Antibody mutations at an interface with LAMTOR5

The target was late endosomal/lysosomal adaptor and MAPK and MTOR activator 5 (LAMTOR5): MDAAGISKTLDAMMTSPHVIGALIIDSASGLCLGARGKATEADATYLTIAARSALKKDSIGAVLHKDSKVLLRKGNNGIIVAIYKDKSAPDDTGSSAATSFGSI

The starting binder was an antibody Fv, with its heavy (HC) and light (LC) chains each numbered sequentially: VH: QVQLVQSGAEVKKPGASVKVSCKAFGYTFTRSFIHWVRQAPGQGLEWVGWIYSNTGIARYAQKFQGRVTMTRDTSISTAYMELSRLRSDDTAVYYCARQGYTLNDILDSWGQGTMVTVSS VL: DIQMTQSPSSVSASVGDRVTIACQASQYIYNYLNWYQQRPGKAPQLLIYKASTLHSGVPSRFSGSGSGTDFTLTINSLQPEDFATYYCQQANGLLNTFGGGTKLEIK

Here is the predicted structure of the unmutated complex.
């Protein structure tokens, strides 16, 4: 996925309800490929490690990080998507943004 | 070309509320967080909180929790901060500032400030 | 909350001097530290972000360094327009904190 595709995906995630940040990670290297909002580039290292545990059995996982719920999803082409939600968000709102991202 | 224009000065009695507005120009308002920062006369900057312009989600500094409410109206690209149960030590200039969508908590554009005076 | 300790609270210097201002965080904030300049009667303006990156239009006599908990702002060869108050801001996570400020006065 090229830089324009990463940017478009991040921007789309930021329009979803309860989302306050988004981060795309190259799963092989653990490098941040792009970030929006309250996501920080430094989170990529921690979230890569968390994703190895959270995603080994499933395509979607969740962790608590810096007072946000962070949904982790394995995307196509060896990427990890992290969606930062307000901690008051309902659990099922990992929904459309994460689902839309998963198809890329 | 980003510009934040704030409402005019306010004089209030203790116990009252104040609502300050911040109108955004020159960028996509929903692609930003708006922070509020205040400065008492002769004092430093004090962060009050932020609101995400797209969704209205807000977070406040602990000191202001329960007294501050941040809202926005996306149809007119305007953010608001309301502070209730005012005390004399709430006298300050209140600034709004933009955090861009792609850079976490970097306040790259500031409003001109709104003086709020609380006097008995 | 992450506390930011800024020093000195004020400094007197002459045009042409080098000044260094320090900022210390109570917790690790990586490089998520910004610097702002505030001239009297004006709103603050972004000077440096991510510890060391100059904002567009900021003169190269300004530089920032540090990571983790200890950060510095250096102004080389002070100019008359540099006499202002300087603030650091931690930007790690959902809550922000400003340092207490450093007032730079002409000697």
């Amino acid at each position: 996925m090229d830089a324009a595709g990463i940017s478009k995906t991040l921007d789309a995630m930021m329009t979803s309800p309860h989302v306050i940040g988004a981060l795309i990670i190259d799963s092989a290297s653990g490098l941040c490929l792009g970030a929006r909002g309250k996501a920080t580039e430094a989170d990529a290292t921690y979230l890569t490690i968390a994703a190895r545990s959270a995603l080994k059995k499933d395509s979607i996982g969740a962790v608590l990080h810096k007072d946000s719920k962070v949904l982790l999803r394995k995307g196509n082409n060896g990427i990890i998507v992290a969606i930062y939600k307000d901690k008051s968000a309902p659990d099922d709102t990992g929904s459309s943004a994460a689902t839309s991202f998963g198809s890329i | 070309q980003v510009q934040l224009v704030q409402s005019g000065a306010e004089v209030k009695k203790p116990g009252a509320s104040v609502k300050v507005s911040c109108k955004a120009f020159g960028y996509t308002f929903t692609r930003s967080f708006i922070h509020w920062v205040r400065q008492a006369p002769g004092q430093g900057l004090e962060w009050v909180g932020w609101i995400y312009s797209n969704t209205g989600i807000a977070r406040y500094a602990q000191k202001f929790q329960g007294r501050v409410t941040m809202t926005r109206d996306t149809s007119i690209s305007t953010a608001y901060m309301e502070l209730s149960r005012l005390r004399s030590d709430d006298t300050a200039v209140y600034y709004c500032a933009r955090q861009g969508y792609t850079l976490n908590d970097i306040l790259d554009s500031w409003g001109q400030g709104t003086m709020v005076t609380v006097s008995s | 909350d992450i506390q930011m300790t800024q020093s000195p609270s004020s400094v007197s210097a002459s045009v042409g001097d080098r000044v260094t201002i320090a900022c210390q965080a109570s917790q690790y904030i990586y490089n998520y530290l910004n610097w702002y300049q505030q001239r009297p009667g004006k709103a603050p303006q972004l000077l440096i972000y991510k510890a060391s990156t100059l904002h567009s239009g900021v003169p190269s006599r300004f530089s920032g360094s540090g990571s983790g908990t200890d950060f510095t702002l250096t102004i080389n060869s002070l100019q008359p327009e540099d006499f202002a108050t300087y603030y650091c801001q931690q930007a790690n996570g959902l809550l922000n904190t400003f340092g207490g400020g450093t007032k730079l006065e002409i000697k």

None of these binders was made or tested, so every structure and binding effect here is a prediction.

The first candidate, LC N92D, was expected to leave affinity about the same. In CDR-L3, the asparagine's hydrogen bond to target K66 became a salt bridge, and HC F33 picked up contact with target I20. The cost of stripping water from a charged group may have offset the added attraction. The starting design remained the running best.

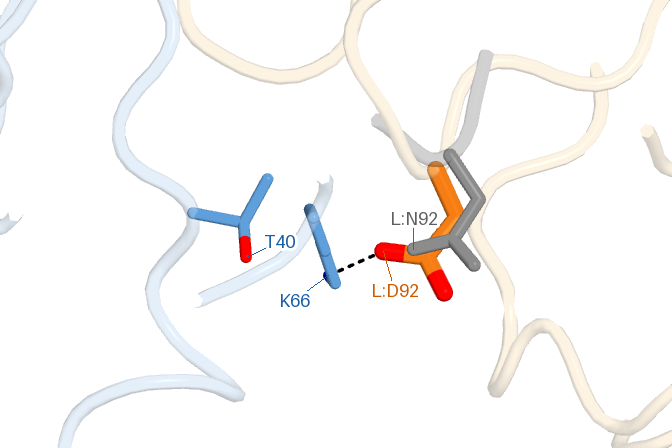
LC N92D is shown with the old side chain in gray, the new one in orange, and target T40 and K66 in blue. The close-ups each come from a single predicted structure, whose polar contacts are dashed; the text follows the consensus of the predictions, so the two can differ.

LC L94P was computed to be unfavorable. This CDR-L3 leucine had rested against target I20, K38 and D67, and with proline the antibody could not be placed reliably. Proline has less reach and restricts the backbone, so it may have both removed packing and bent the loop.

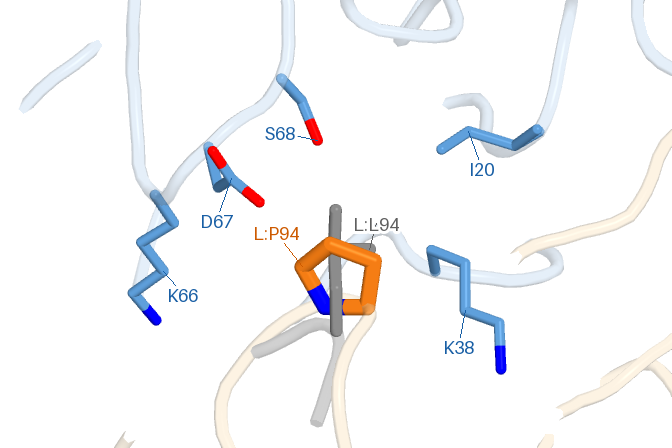
LC L94P is shown with target I20, K38, K66, D67 and S68.

With HC I57R, the candidate was expected to bind about as strongly as the running best. The CDR-H2 isoleucine had touched target H18, I20 and D86. Arginine gave up H18 but kept the other two, adding a salt bridge to D86 and a hydrogen bond to target S88. Polar gains apparently balanced the lost packing, and isoleucine stayed.

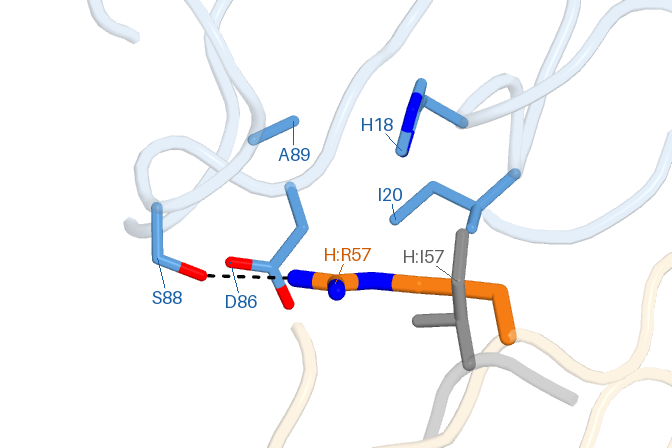
HC I57R appears beside target H18, I20, D86, S88 and A89.

HC T55V was expected to reduce affinity sharply. The threonine, in CDR-H2, had only grazed target S16, yet valine left no dependable binding arrangement. So faint a contact does not explain the loss. Valine replaces threonine's hydroxyl with a methyl group, which suggests that the loop relied on a polar group here.

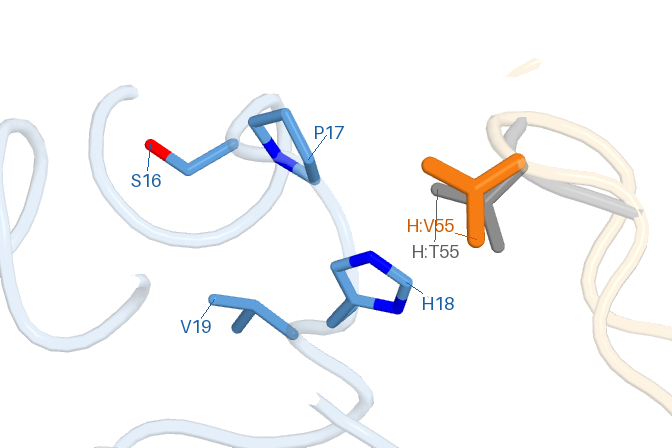
HC T55V is overlaid on the earlier design's pose, with target S16, P17, H18 and V19.

The candidate carrying HC Q99E was expected to be a stronger binder and became the running best. At the base of CDR-H3, glutamine had hydrogen-bonded to target K38, and glutamate turned that into a salt bridge. With HC D105 already paired to the same lysine, the mutation probably completed an acidic site around its positive charge with little change in shape.

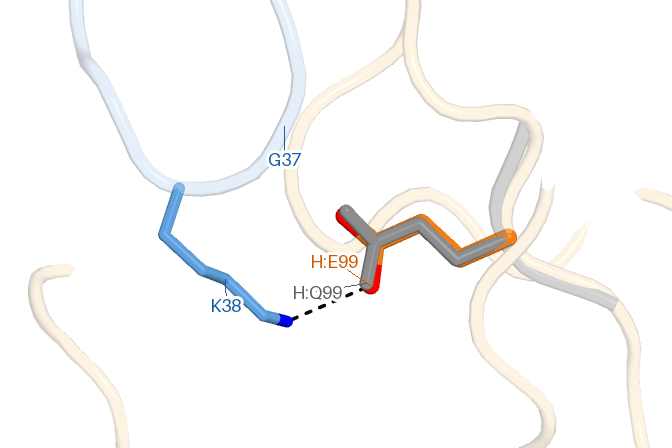
HC Q99E is drawn with target G37 and K38.

HC T55S, added on top of HC Q99E, was computed to be favorable and was carried forward. Threonine had brushed target S16 and V19 in the running best, while serine made no lasting contact, so the benefit was probably indirect. Unlike valine, serine keeps the hydroxyl and drops the branch, which may suit this part of CDR-H2.

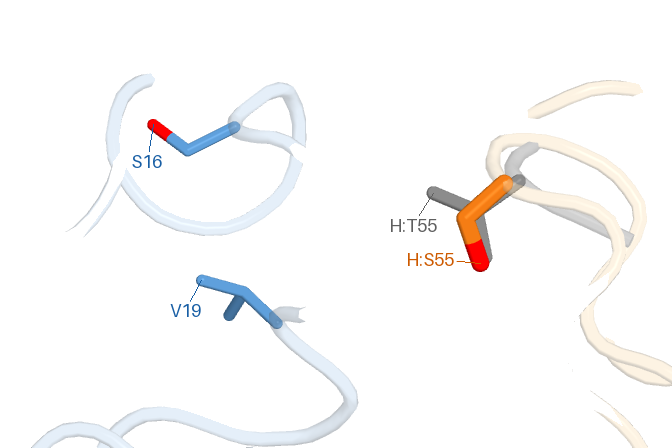
HC T55S is shown near target S16 and V19.

HC W50Y gave a candidate expected to be a much weaker binder. The CDR-H2 tryptophan had lain against both target I20 and K38, whereas tyrosine reached only K38. A single ring seemed too small to cover both the isoleucine and the lysine's hydrocarbon stem.

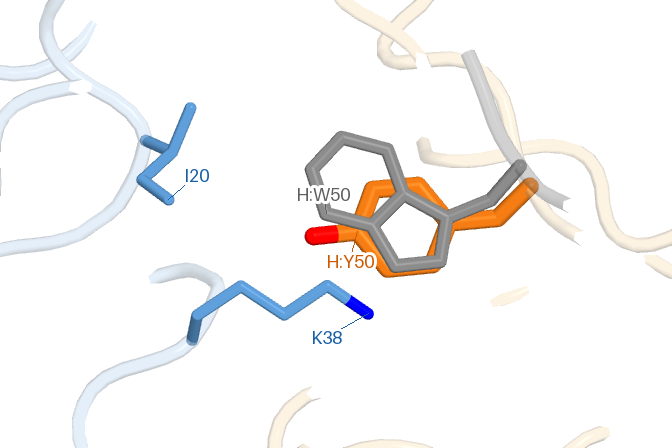
HC W50Y appears with target I20 and K38.

HC I57S was computed to be roughly neutral and was not kept. Isoleucine's packing against target H18, I20 and D86 gave way to a hydrogen bond with D86. As with arginine, a polar link to this aspartate appeared to make up for lost nonpolar contact.

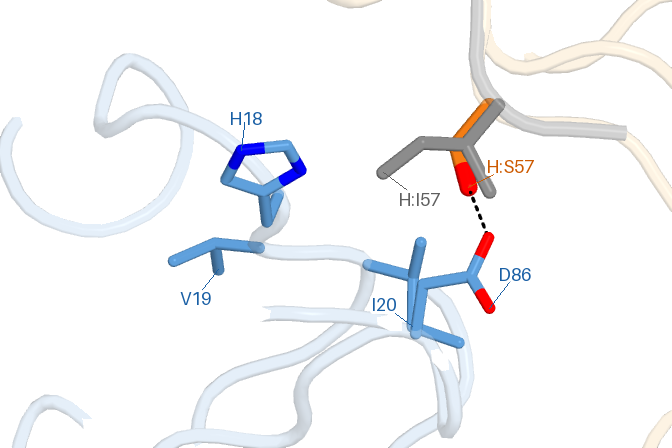
HC I57S is drawn beside target H18, V19, I20 and D86.

At the same position, HC I57F was expected to reduce affinity. Phenylalanine still leaned on target D86 but lost H18 and I20. Its rigid ring probably fit less well than isoleucine, and it could not compensate with the polar bonds that arginine and serine had made.

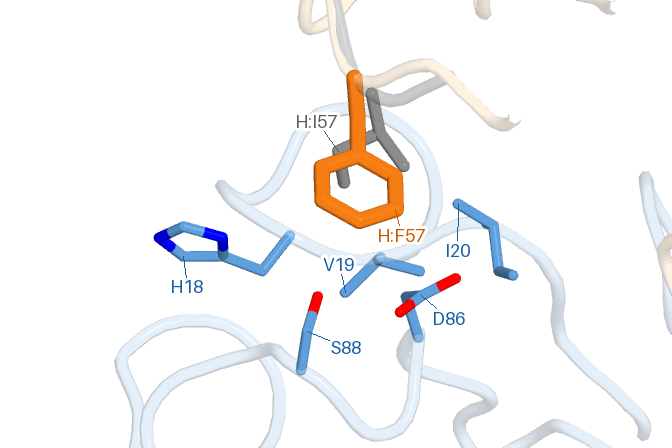
HC I57F is shown among target H18, V19, I20, D86 and S88.

HC F33I was computed to be strongly unfavorable. In the running best, this CDR-H1 phenylalanine had pressed against target I20, G37 and K38, but with isoleucine the antibody's position became uncertain. Glycine leaves its backbone exposed, and a flat ring may lie against it more closely than a branched side chain can.

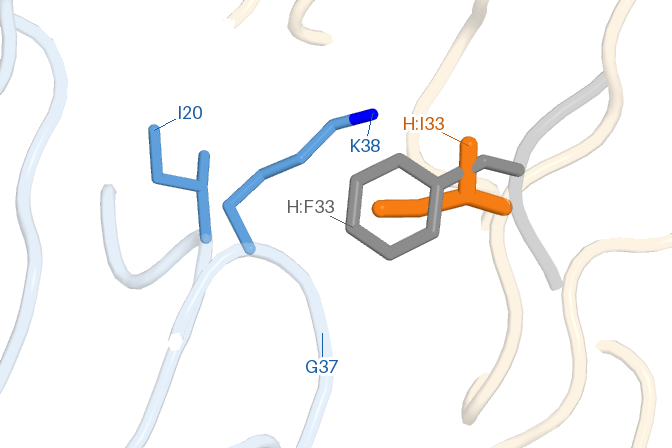
HC F33I appears with target I20, G37 and K38.

The HC F33L candidate was expected to be a far weaker binder. No trustworthy model of the complex emerged to show what became of the ring's contacts with target I20, G37 and K38. Leucine and isoleucine are both hydrophobic, so the position seemed to depend on phenylalanine's size or flat face too.

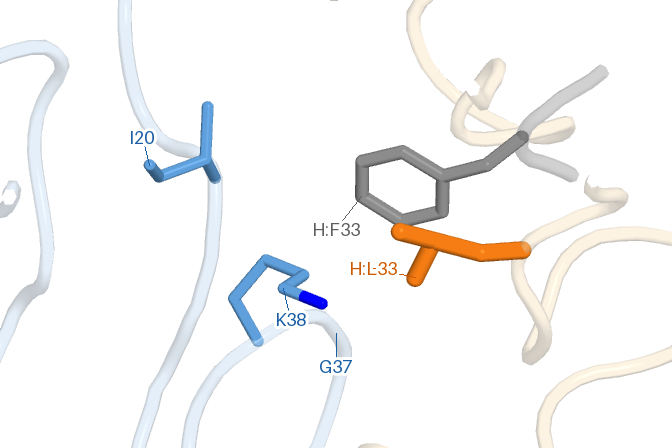
HC F33L is drawn with target I20, G37 and K38.

HC N54V was expected to reduce affinity. The CDR-H2 asparagine had hydrogen-bonded to the backbone of target M14, while valine, with no polar side-chain group, only skimmed M14 and T15. A new hydrogen bond from HC N104 to the backbone of target A39 apparently did not make up the difference.

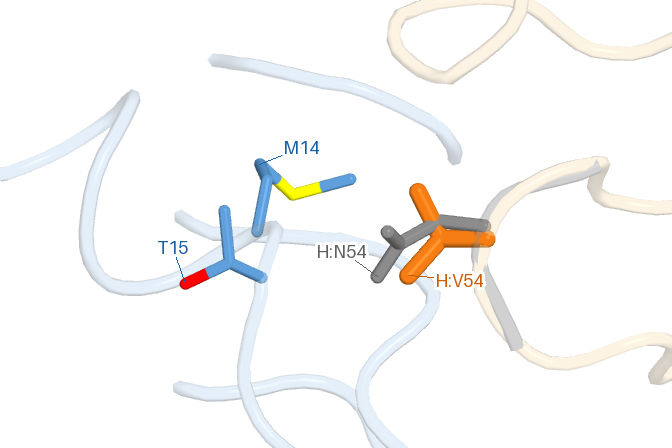
HC N54V is shown beside target M14 and T15.

HC G100P was expected to enhance affinity greatly, and this candidate became the running best. Neither glycine nor proline kept up any contact with the target from this CDR-H3 position. Elsewhere, HC N104 gained a hydrogen bond to the backbone of target G37, and HC F33 lost its contact with target I20. Replacing the most flexible residue with the most constrained may have held the loop in its binding shape, though the contacts alone do not establish that.

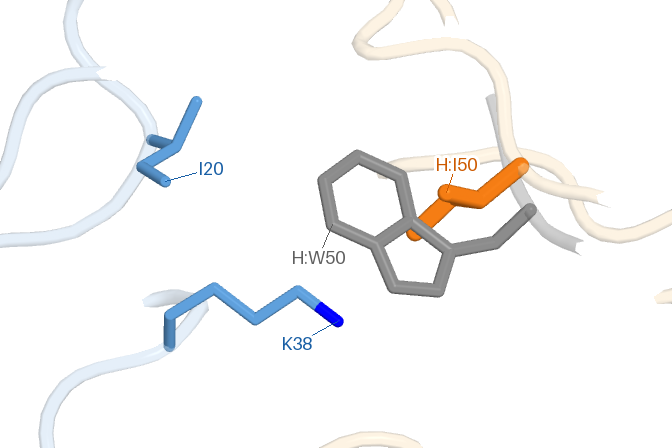
HC W50I is drawn with target I20 and K38.

A correction to the order and figure above: the candidate tried just before HC G100P was HC W50I, which was computed to be highly unfavorable.

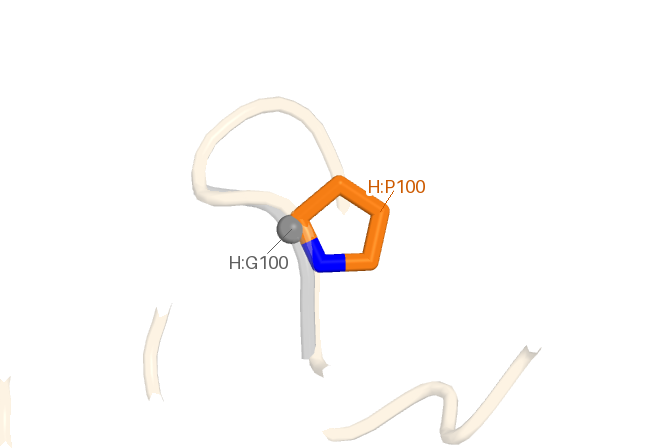
HC G100P is shown with no target residue close enough to be drawn.

HC T102N was expected to make little difference to affinity. Threonine and asparagine both rested against target R36 from CDR-H3, suggesting that either small polar side chain could serve. The running best kept threonine.

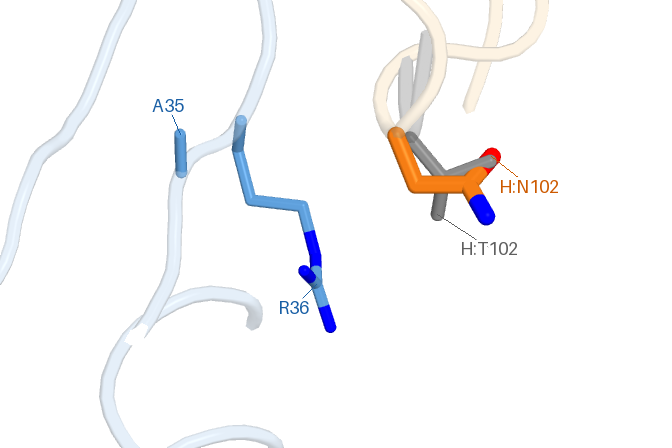
HC T102N appears beside target A35 and R36.

The best design overall combined HC T55S, Q99E and G100P and was expected to be a much stronger binder than the start: VH: QVQLVQSGAEVKKPGASVKVSCKAFGYTFTRSFIHWVRQAPGQGLEWVGWIYSNSGIARYAQKFQGRVTMTRDTSISTAYMELSRLRSDDTAVYYCAREPYTLNDILDSWGQGTMVTVSS VL: DIQMTQSPSSVSASVGDRVTIACQASQYIYNYLNWYQQRPGKAPQLLIYKASTLHSGVPSRFSGSGSGTDFTLTINSLQPEDFATYYCQQANGLLNTFGGGTKLEIK

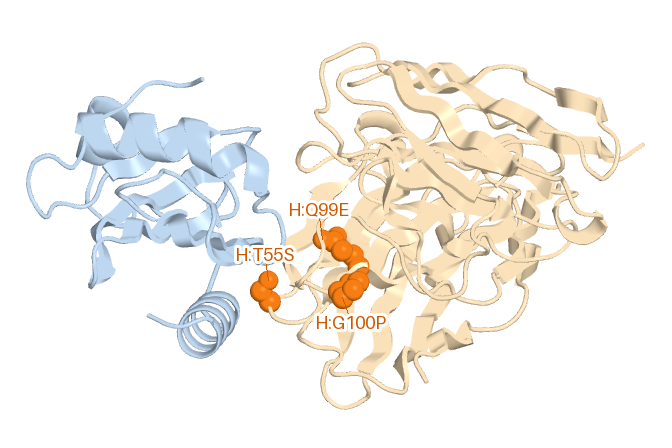
The whole final complex is shown with the target in pale blue, the binder in pale orange, and side chains that differ from the start as orange spheres.

The predictions favored a binder built around target K38, with acidic HC E99 and D105 meeting its charge and aromatic HC F33 and W50, along with LC L94, packing around it. HC W50 and LC L94 also covered target I20. Around this core, the confidently modelled interface kept hydrogen bonds from HC Y52 and N54 to the backbone of target M14, and salt bridges from HC R31 to target D11 and HC R59 to target D86. Proline at HC 100 and serine at HC 55 were favored without steady target contact, probably through loop shape.

HC 57 tolerated isoleucine or a polar partner for target D86, but new salt bridges there or at LC 92 brought no predicted gain. The predictions argued against shrinking or removing the rings at HC 33 and 50 (isoleucine at HC 50 left no reliable binding arrangement), valine at HC 54 or 55, phenylalanine at HC 57, and proline at LC 94.